Q: The target is a DUF4325 domain-containing protein from Acidithiobacillus: MTTSTGIFRVRMRSQFPMATRLNGMDAREYLLSMLREHDVVVLDFENSAPTPSFADECVGRLAQTLGFGSFKSRIRMANVPSPAKPLIKHVVMRRTREVAVP

The starting binder is an antibody Fv: VH: QVQLQQSGPRLVRPSQTLSLTCAISGDSVSSSDYRWSWIRQSPSRGLEWLGRTFYYKKRSDDYAVSVKSRITVNPDTSRNQFTLQLNSVTPEDTALYYCARRTFEHKNSIFAFEYWGQGTLVTVSS VL: QSALTQPASVSGSPGQSITISCTGTSSDIEEYDYISWYQQHPDKAPKVLLYEVSNRASGVSSRFSGSKSGNTASLTISGLQAEDQADYHCSSLVESNGWVFGGGTKLTVL

Predicted complex (target, then binder):
């Protein structure tokens, strides 16, 4: 028997270097694994901004993988500094406008 | 069409274990698309979510803080049902008990309890 | 552990609109969109009306609508009918305790 919560908070700054595509890929894979066991995953940026490459690879491609509907309902953002909000919105919107089928 | 049919004793003595069963038809208890919950209702506390179980590669459970030390929700794949066990009951556990299902599909999750059993009134008294 | 607060009762006349409030904390309601609403007639199990603040469940009349502002979610019932007389419950998924419910609101149709 394994116990897990419905909402799982990830402290992004504390857990990941928020720069580079490689680190963004690693973070995305971790988030996908949490989404298999939790209803909702909260990305707590702890008032720290990711670089554009990290944001696209981690958050943008996560949204692409889930689809926009599932991303909106299952991923929540917390403590995103104001200057980073347009970046995150941009990478999510850009990636979810792409066709889901390769 | 999914149906949740409850059964179990309606009178339990203090300090004993309350056990209720929810039989599922139209769905599988082992499906990763669903979350299976117990919810109770009393005049003093209203509706109260107690806990849930589901499968993803293995069984996974989540329980309300107020009952976490006393509760187990068990799936039974061979009988397609899930059970509530609440240990060490007191008269404060007297309530109308419901089982309920929530959809959690990969691309379509519903953040609400869509289907409910008929309810079982359990009285805890000596 | 967070609590969702509802008025104990509300009343309205046939044809009127009424609103039932559900108030929590910023960490329960303002930051999250997991509010659901249930209608419960006497001796019946609750029936889901709305989920994720404003989405109507299958088969639910468009007379039922939902909204959220700050820490308060609202259920609005327009064109009140006698059969709307029931108890109404709000609920939310919360970080600290799985799911929580409001205390319930008894709607009387006069």
């Amino acid at each position: 028997m394994t116990t897990s919560t419905g909402i799982f908070r990830v402290r992004m700054r504390s857990q990941f270097p928020m720069a580079t595509r490689l680190n963004g890929m690693d973070a995305r894979e971790y988030l996908l694994s949490m989404l298999r066991e939790h209803d909702v995953v909260v990305l707590d940026f702890e008032n720290s901004a990711p670089t554009p490459s990290f944001a696209d690879e981690c958050v943008g491609r996560l949204a692409q993988t889930l689809g926009f509907g599932s991303f909106k309902s299952r991923i929540r953002m917390a403590n995103v500094p104001s200057p980073a909000k347009p970046l995150i919105k941009h990478v999510v919107m850009r990636r979810t406008r792409e066709v889901a089928v390769p | 069409q999914v149906q949740l049919q409850q059964s179990g004793p309606r009178l339990v003595r203090p300090s004993q274990t309350l056990s209720l069963t929810c039989a599922i038809s139209g769905d599988s208890v082992s499906s990763s698309d669903y979350r299976w919950s117990w919810i109770r209702q009393s005049p003093s506390r209203g509706l109260e979510w107690l806990g849930r179980t589901f499968y993803y590669k293995k069984r996974s459970d989540d329980y309300a803080v107020s009952v976490k030390s006393r509760i187990t929700v068990n799936p039974d794949t061979s009988r397609n049902q899930f059970t509530l066990q609440l240990n060490s009951v007191t008269p404060e556990d007297t309530a109308l008990y419901y089982c309920a299902r929530r959809t959690f599909e990969h691309k379509n999750s519903i953040f609400a309890f869509e289907y409910w059993g008929q309810g079982t009134l359990v009285t805890v008294s000596s | 552990q967070s609590a969702l607060t509802q008025p104990a009762s509300v009343s309205g006349s046939p044809g009127q609109s009424i609103t039932i409030s559900c108030t929590g904390t910023s960490s329960d309601i303002e930051e999250y969109d997991y509010i659901s609403w249930y209608q419960q007639h006497p001796d019946k199990a609750p029936k889901v009306l709305l989920y994720e603040v404003s989405n109507r469940a299958s088969g639910v009349s468009s007379r039922f609508s939902g909204s959220k502002s700050g820490n308060t979610a609202s259920l609005t019932i327009s064109g009140l009918q006698a059969e709307d007389q029931a108890d109404y419950h709000c609920s939310s998924l919360v970080e600290s305790n799985g799911w929580v419910f409001g205390g319930g609101t008894k709607l009387t149709v006069l």

Where do they meet?

A: All structures here are predicted, and effects on binding are computed from them rather than measured. Numbering is sequential along each chain; H: and L: mark the binder's heavy and light chains, and target residues have no prefix.

CDR-H2 pairs its backbone with the target's N-terminal T2 and S4. H:R35 and H:R102 form salt bridges with D39, in a loop following the helix that carries R36 and E37. CDR-H3 also reaches the helical S73 and R74, while the light chain meets I7, R9, V40 and R76.

Q: How would binding shift with L:Y34F, in CDR-L1?

A: It would likely weaken. The tyrosine rests against V40 and R76 and hydrogen-bonds to R76 and the S73 backbone. Phenylalanine lacks the hydroxyl for those bonds, but the variant cannot be placed reliably on the target, so that explanation is tentative.

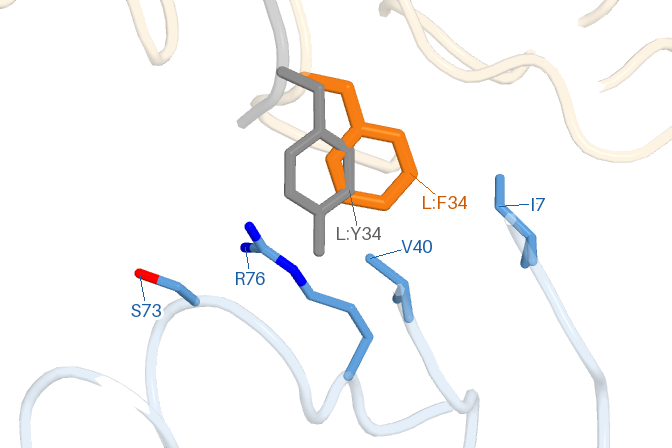
L:Y34F is shown near I7, V40, S73 and R76, with the old side chain gray, the new one orange and target residues blue. Here and below, any dashes link polar atoms that lie close in one sampled model; some don't hold up in repeat predictions, and the text doesn't count them.

Q: Is H:S109V, in CDR-H3, likely to gain or lose affinity?

A: It is likely to gain. Serine only grazes R74, whereas valine packs against it, plausibly because a branched nonpolar group suits arginine's hydrocarbon stem. Elsewhere, H:R35 gains a hydrogen bond to the R36 backbone and L:D33 loses its salt bridge with R76. This variant becomes the incumbent, the best design so far and the base for further replacements.

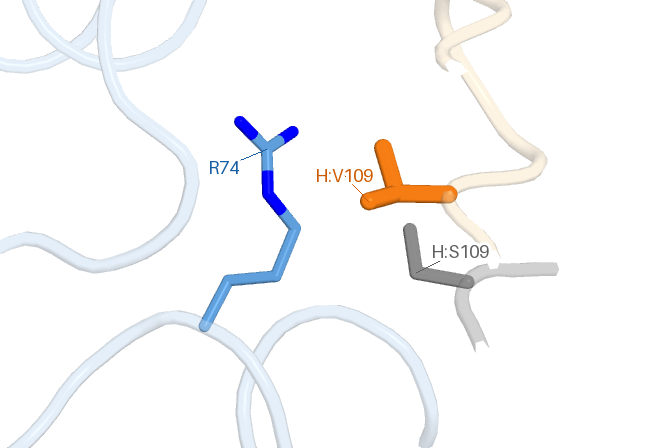
H:S109V is shown beside target residue R74.

Q: Does H:F104D, also in CDR-H3, bind less or more avidly than the incumbent?

A: Far less avidly, by prediction. The phenylalanine lies against H38, D39 and R74. No dependable pose emerges with aspartate, but losing the ring and bringing a negative charge near D39 could both be costly.

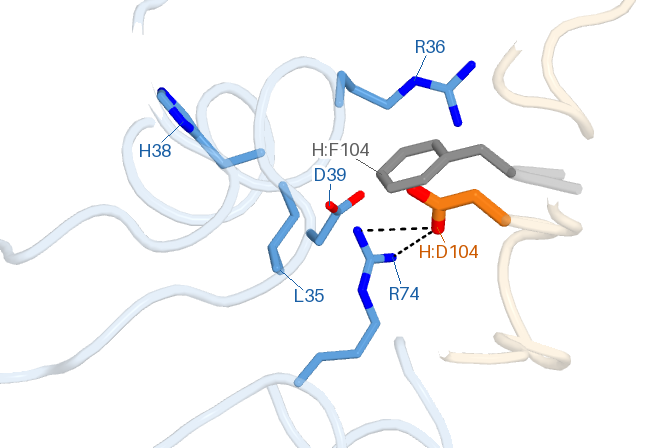
H:F104D is shown with L35, R36, H38, D39 and R74.

Q: Would L:L93R, in CDR-L3, make binding weaker or stronger?

A: Weaker, most likely. Leucine contacts I7 and D39. Arginine instead touches G6, hydrogen-bonds to the T5 backbone and pairs with D39, while the neighboring L:E95 loses its salt bridge with R9. The new polar contacts apparently do not repay the losses at I7 and R9.

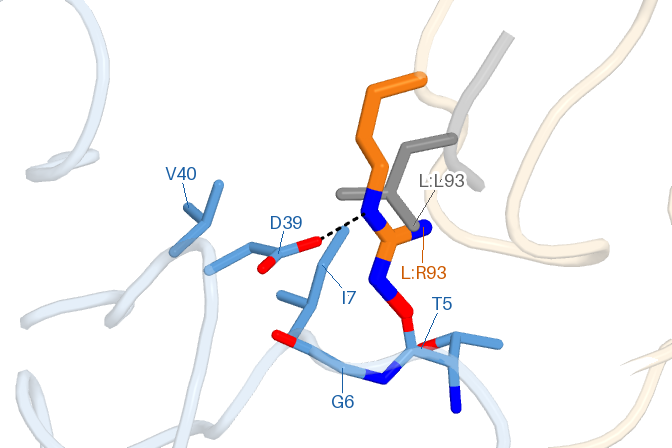
L:L93R is shown among T5, G6, I7, D39 and V40.

Q: Is L:Y34S expected to increase affinity?

A: No; little change is expected, and the incumbent stays. Serine keeps none of the tyrosine's contacts with V40, S73 and R76. However, the binder shifts, bringing H:F104 and H:H106 against R36 and H:F111 against D39, which may compensate.

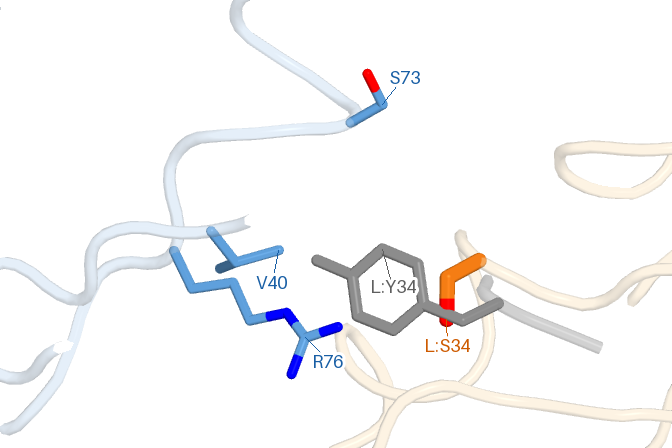
L:Y34S is shown with V40, S73 and R76.

Q: How would binding shift with L:Y34F now that H:V109 is present?

A: It would likely weaken again. The ring still meets V40, but the hydrogen bonds to S73 and R76 disappear, and new heavy-chain contacts with R36 do not make up for them. Given the serine result, the hydroxyl seems to matter as long as the binder keeps this pose.

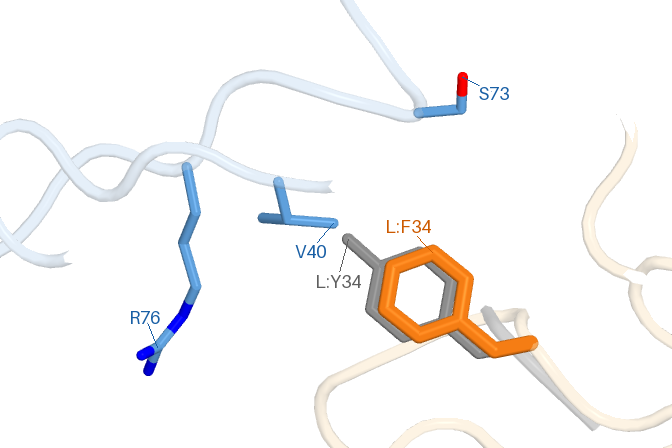
L:Y34F is shown next to V40, S73 and R76.

Q: Assess whether L:E52R, in CDR-L2, is likely to gain or lose affinity.

A: Likely neither, so it is not kept. Glutamate skims S73 and arginine sits more fully against it. Tolerance of a charge reversal suggests that charge matters little at this position.

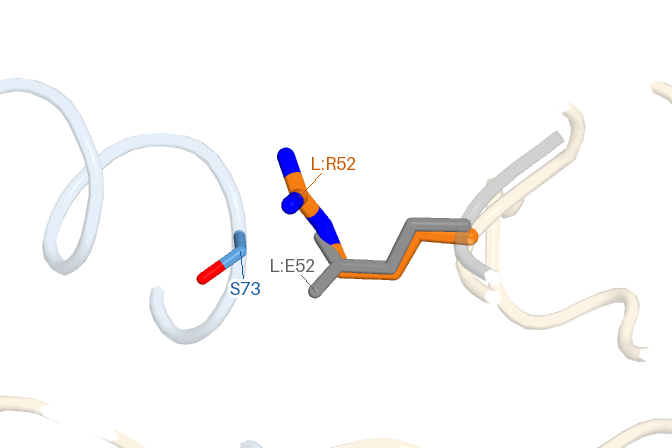
L:E52R is shown beside S73.

Q: Does the H:F104N variant bind less or more avidly than the incumbent?

A: Less avidly, in the prediction. Asparagine only brushes L35, H38, D39 and R74, where the ring packs against the last three. H:H106 and H:K107 gain hydrogen bonds, without rescuing the variant. Since asparagine is neutral, lost packing appears harmful even without charge repulsion.

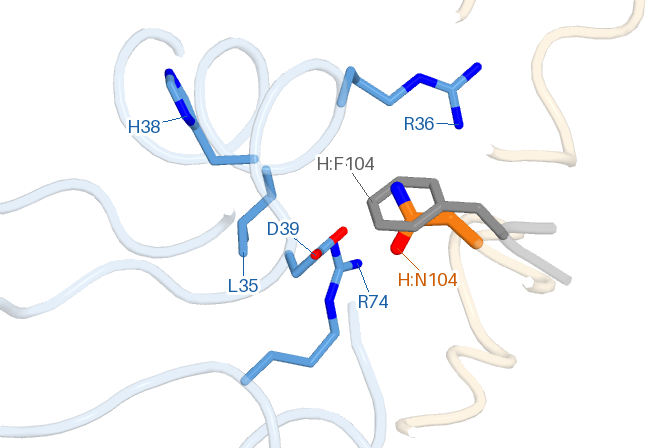
H:F104N is shown among L35, R36, H38, D39 and R74.

Q: Would binding be weaker or stronger with H:F54N, in CDR-H2?

A: Weaker, most likely. Both side chains make only glancing contact with E37. Nearby, H:R59 gains a salt bridge with E37 and H:D61 settles against S4 and T5, while H:D62 leaves T5. These contacts do not explain the decline.

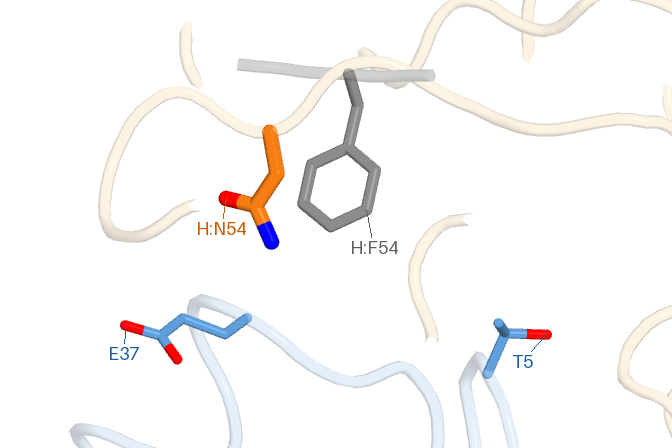
H:F54N is shown with T5 and E37.

Q: Is H:R102E, in CDR-H3, expected to increase affinity?

A: No; a decrease is expected. A salt bridge with D39 gives way to two negative charges close together. H:R35 pairs with D39 and L:D33 with R76, but the lost bridge and added repulsion probably outweigh both.

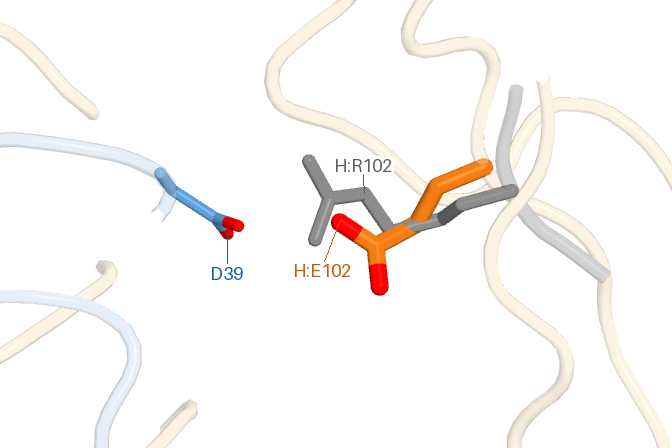
H:R102E is shown beside D39.

Q: How would binding shift if CDR-H3 took on H:H106Q?

A: It would probably not shift, and histidine stays. Histidine lies at the fringe of R36 and R74, while the glutamine variant makes a backbone hydrogen bond to S70 and brings H:K107 against L66. These peripheral contacts seem to add little.

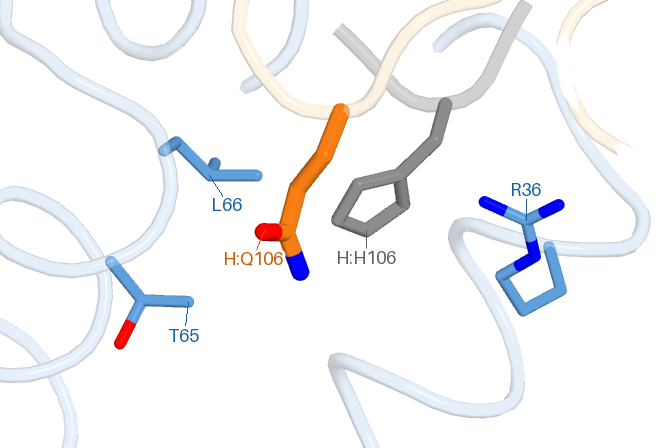
H:H106Q is shown with R36, T65 and L66.

Q: Is the H:F104R variant likely to gain or lose affinity?

A: It is likely to lose. Arginine contacts R36, hydrogen-bonds to the L35 and R36 backbones and forms a salt bridge with D39. Yet it gives up the ring's packing and puts a positive charge near R74. With opposite charges bordering this patch, a large neutral ring seems a better fit than an acid, a base or a small amide.

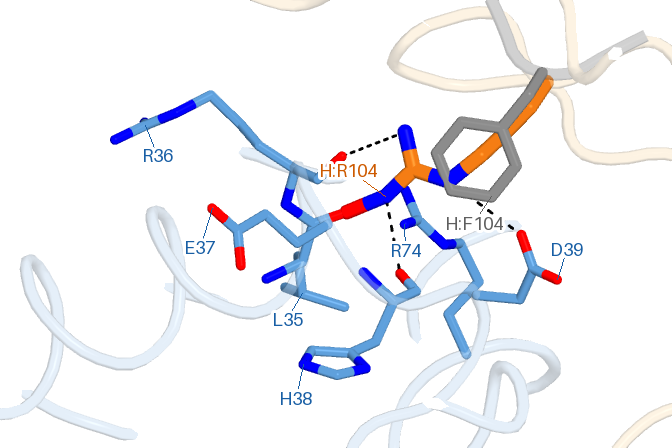
H:F104R is shown with L35, R36, E37, H38, D39 and R74.

Q: Does L:Y34M bind less or more avidly than the incumbent?

A: Less avidly, as modelled. Methionine scarcely reaches V40 and S73 and makes neither of the tyrosine's hydrogen bonds. H:F104 and H:F111 gain the same contacts as in the serine variant, so those gains alone are unlikely to explain why serine is tolerated.

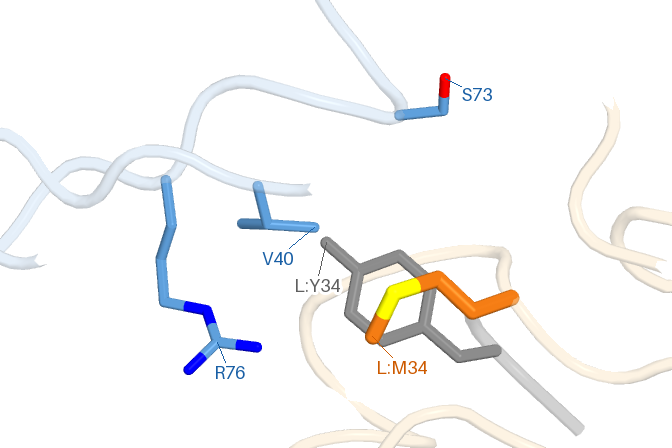
L:Y34M is shown near V40, S73 and R76.

Q: Would H:S60K, in CDR-H2, make binding weaker or stronger?

A: Stronger, most likely. In the incumbent, this serine has no consistent contact with the target. Lysine lies along E37 and forms a salt bridge with it, so both reach and charge plausibly help. H:F104 also gains contact with R36 and L:E95 a backbone hydrogen bond to T5, though H:D62 leaves T5. The new incumbent carries H:S109V and H:S60K.

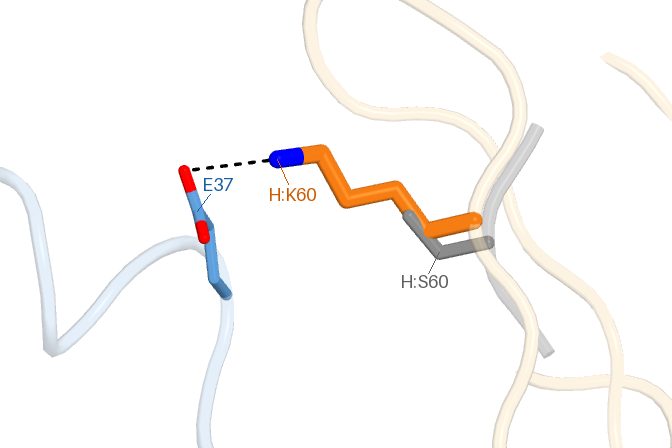
H:S60K is shown beside E37.

Q: Is L:N55K, in CDR-L2, expected to increase affinity?

A: Yes, an increase is expected. Asparagine has no lasting target contact and lysine only just reaches S73, which explains little. The benefit may be indirect: H:R52 gains a hydrogen bond to the S4 backbone, and H:F54 and H:K60 close against S4, although L:E95 loses its bond to T5. L:N55K joins the incumbent.

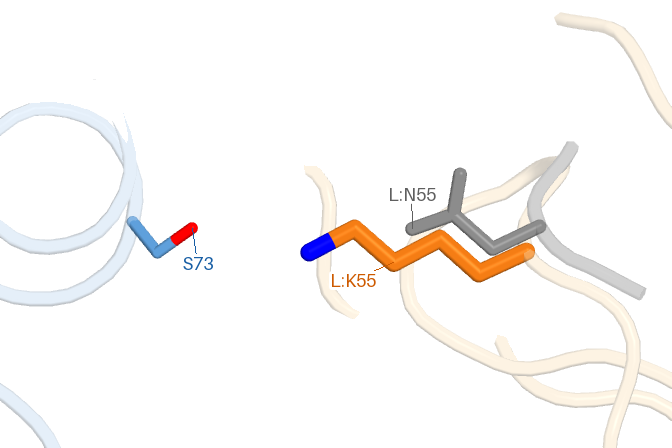
L:N55K is shown near S73.

Q: How would binding shift with L:L93F?

A: It would likely weaken. Phenylalanine keeps leucine's contacts with G6, I7 and D39 and adds V40. However, H:R52 and H:F54 lose their hold on S4, and H:D61 loses its backbone pairing with T2. The bulkier residue may disturb how the target's N-terminal segment sits, and like arginine it adds local contacts at a cost elsewhere.

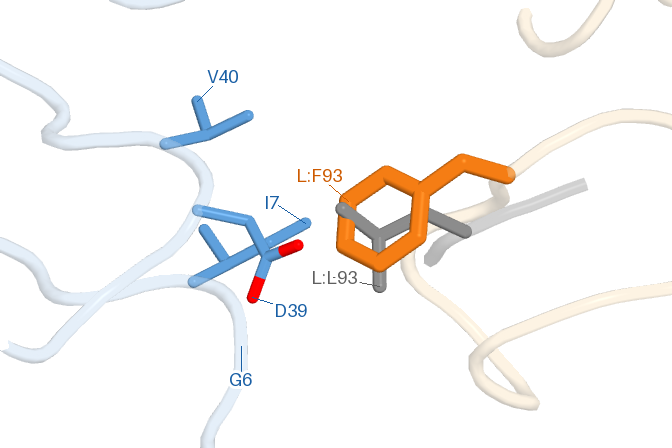
L:L93F is shown among G6, I7, D39 and V40.

Q: Assess whether H:R59N, in CDR-H2, is likely to gain or lose affinity.

A: It is likely to lose a great deal. Arginine lies against M1 and pairs its backbone with T2. Asparagine holds neither, the binder shifts, and several contacts with S4 vanish, though others form with T5, E37 and L66. The long side chain may help keep the two backbones aligned.

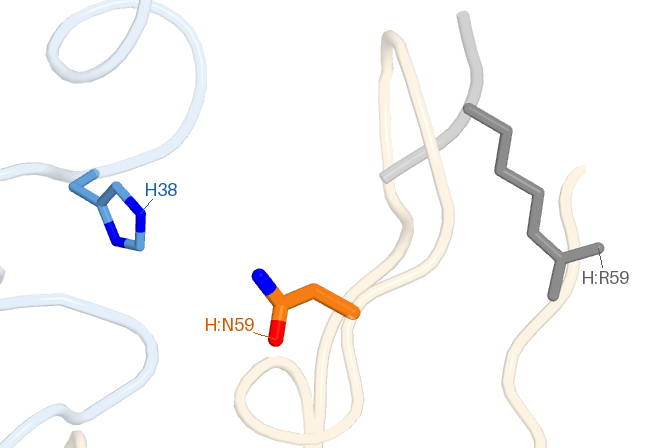
H:R59N is shown near H38, with the old binder laid onto the new pose.

Q: Does H:K60H bind less or more avidly than the incumbent?

A: Less avidly, by prediction. Histidine still touches E37 but lacks lysine's salt bridge and its contact with S4. H:R52 and H:F54 also let go of S4, and L:E52 loses a hydrogen bond to S73. Being shorter and mostly uncharged, histidine probably shares serine's limitations here.

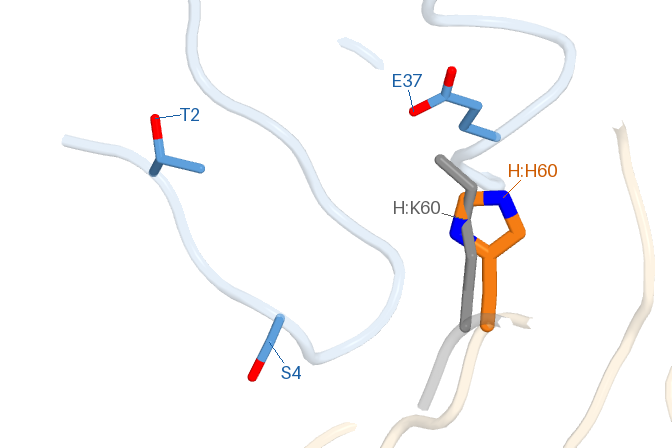
H:K60H is shown with T2, S4 and E37.

Q: Which design ranks best overall?

A: The one carrying H:S109V, H:S60K and L:N55K. It is predicted to bind far better than the start, and its interface is modelled with confidence.

Its sequence is: VH: QVQLQQSGPRLVRPSQTLSLTCAISGDSVSSSDYRWSWIRQSPSRGLEWLGRTFYYKKRKDDYAVSVKSRITVNPDTSRNQFTLQLNSVTPEDTALYYCARRTFEHKNVIFAFEYWGQGTLVTVSS VL: QSALTQPASVSGSPGQSITISCTGTSSDIEEYDYISWYQQHPDKAPKVLLYEVSKRASGVSSRFSGSKSGNTASLTISGLQAEDQADYHCSSLVESNGWVFGGGTKLTVL

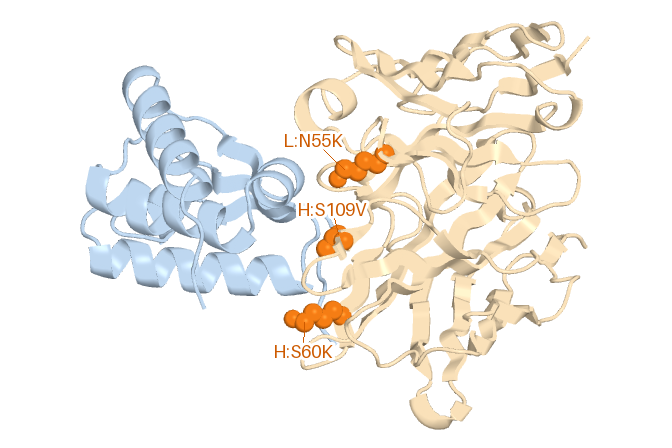
The whole complex shows the target in pale blue and the binder in pale orange, with the side chains of H:V109, H:K60 and L:K55 as orange spheres.

Q: What does this target want from a binder?

A: The predictions favor long, positive side chains facing its acids: H:R52 and H:R102 at D39, and H:K60 at E37. They favor nonpolar packing nearby, with an aromatic H:F104 over R36, H38 and D39, a compact H:V109 against R74, and a moderately sized L:L93 against I7. The N-terminal segment is best held by backbone pairing with H:R59 and H:D61, with the arginine side chain resting on M1.

L:Y34 fares better than phenylalanine or methionine, although serine is tolerated in a shifted pose. H:F54 and L:K55 are favored for less clear reasons, while L:E52 and H:H106 each accept the replacement tried.

The predictions argue against acids near D39, polar or charged replacements for H:F104, and bulkier residues at L:L93. They also disfavor a new local contact that comes at the price of loosening the hold on T2 and S4.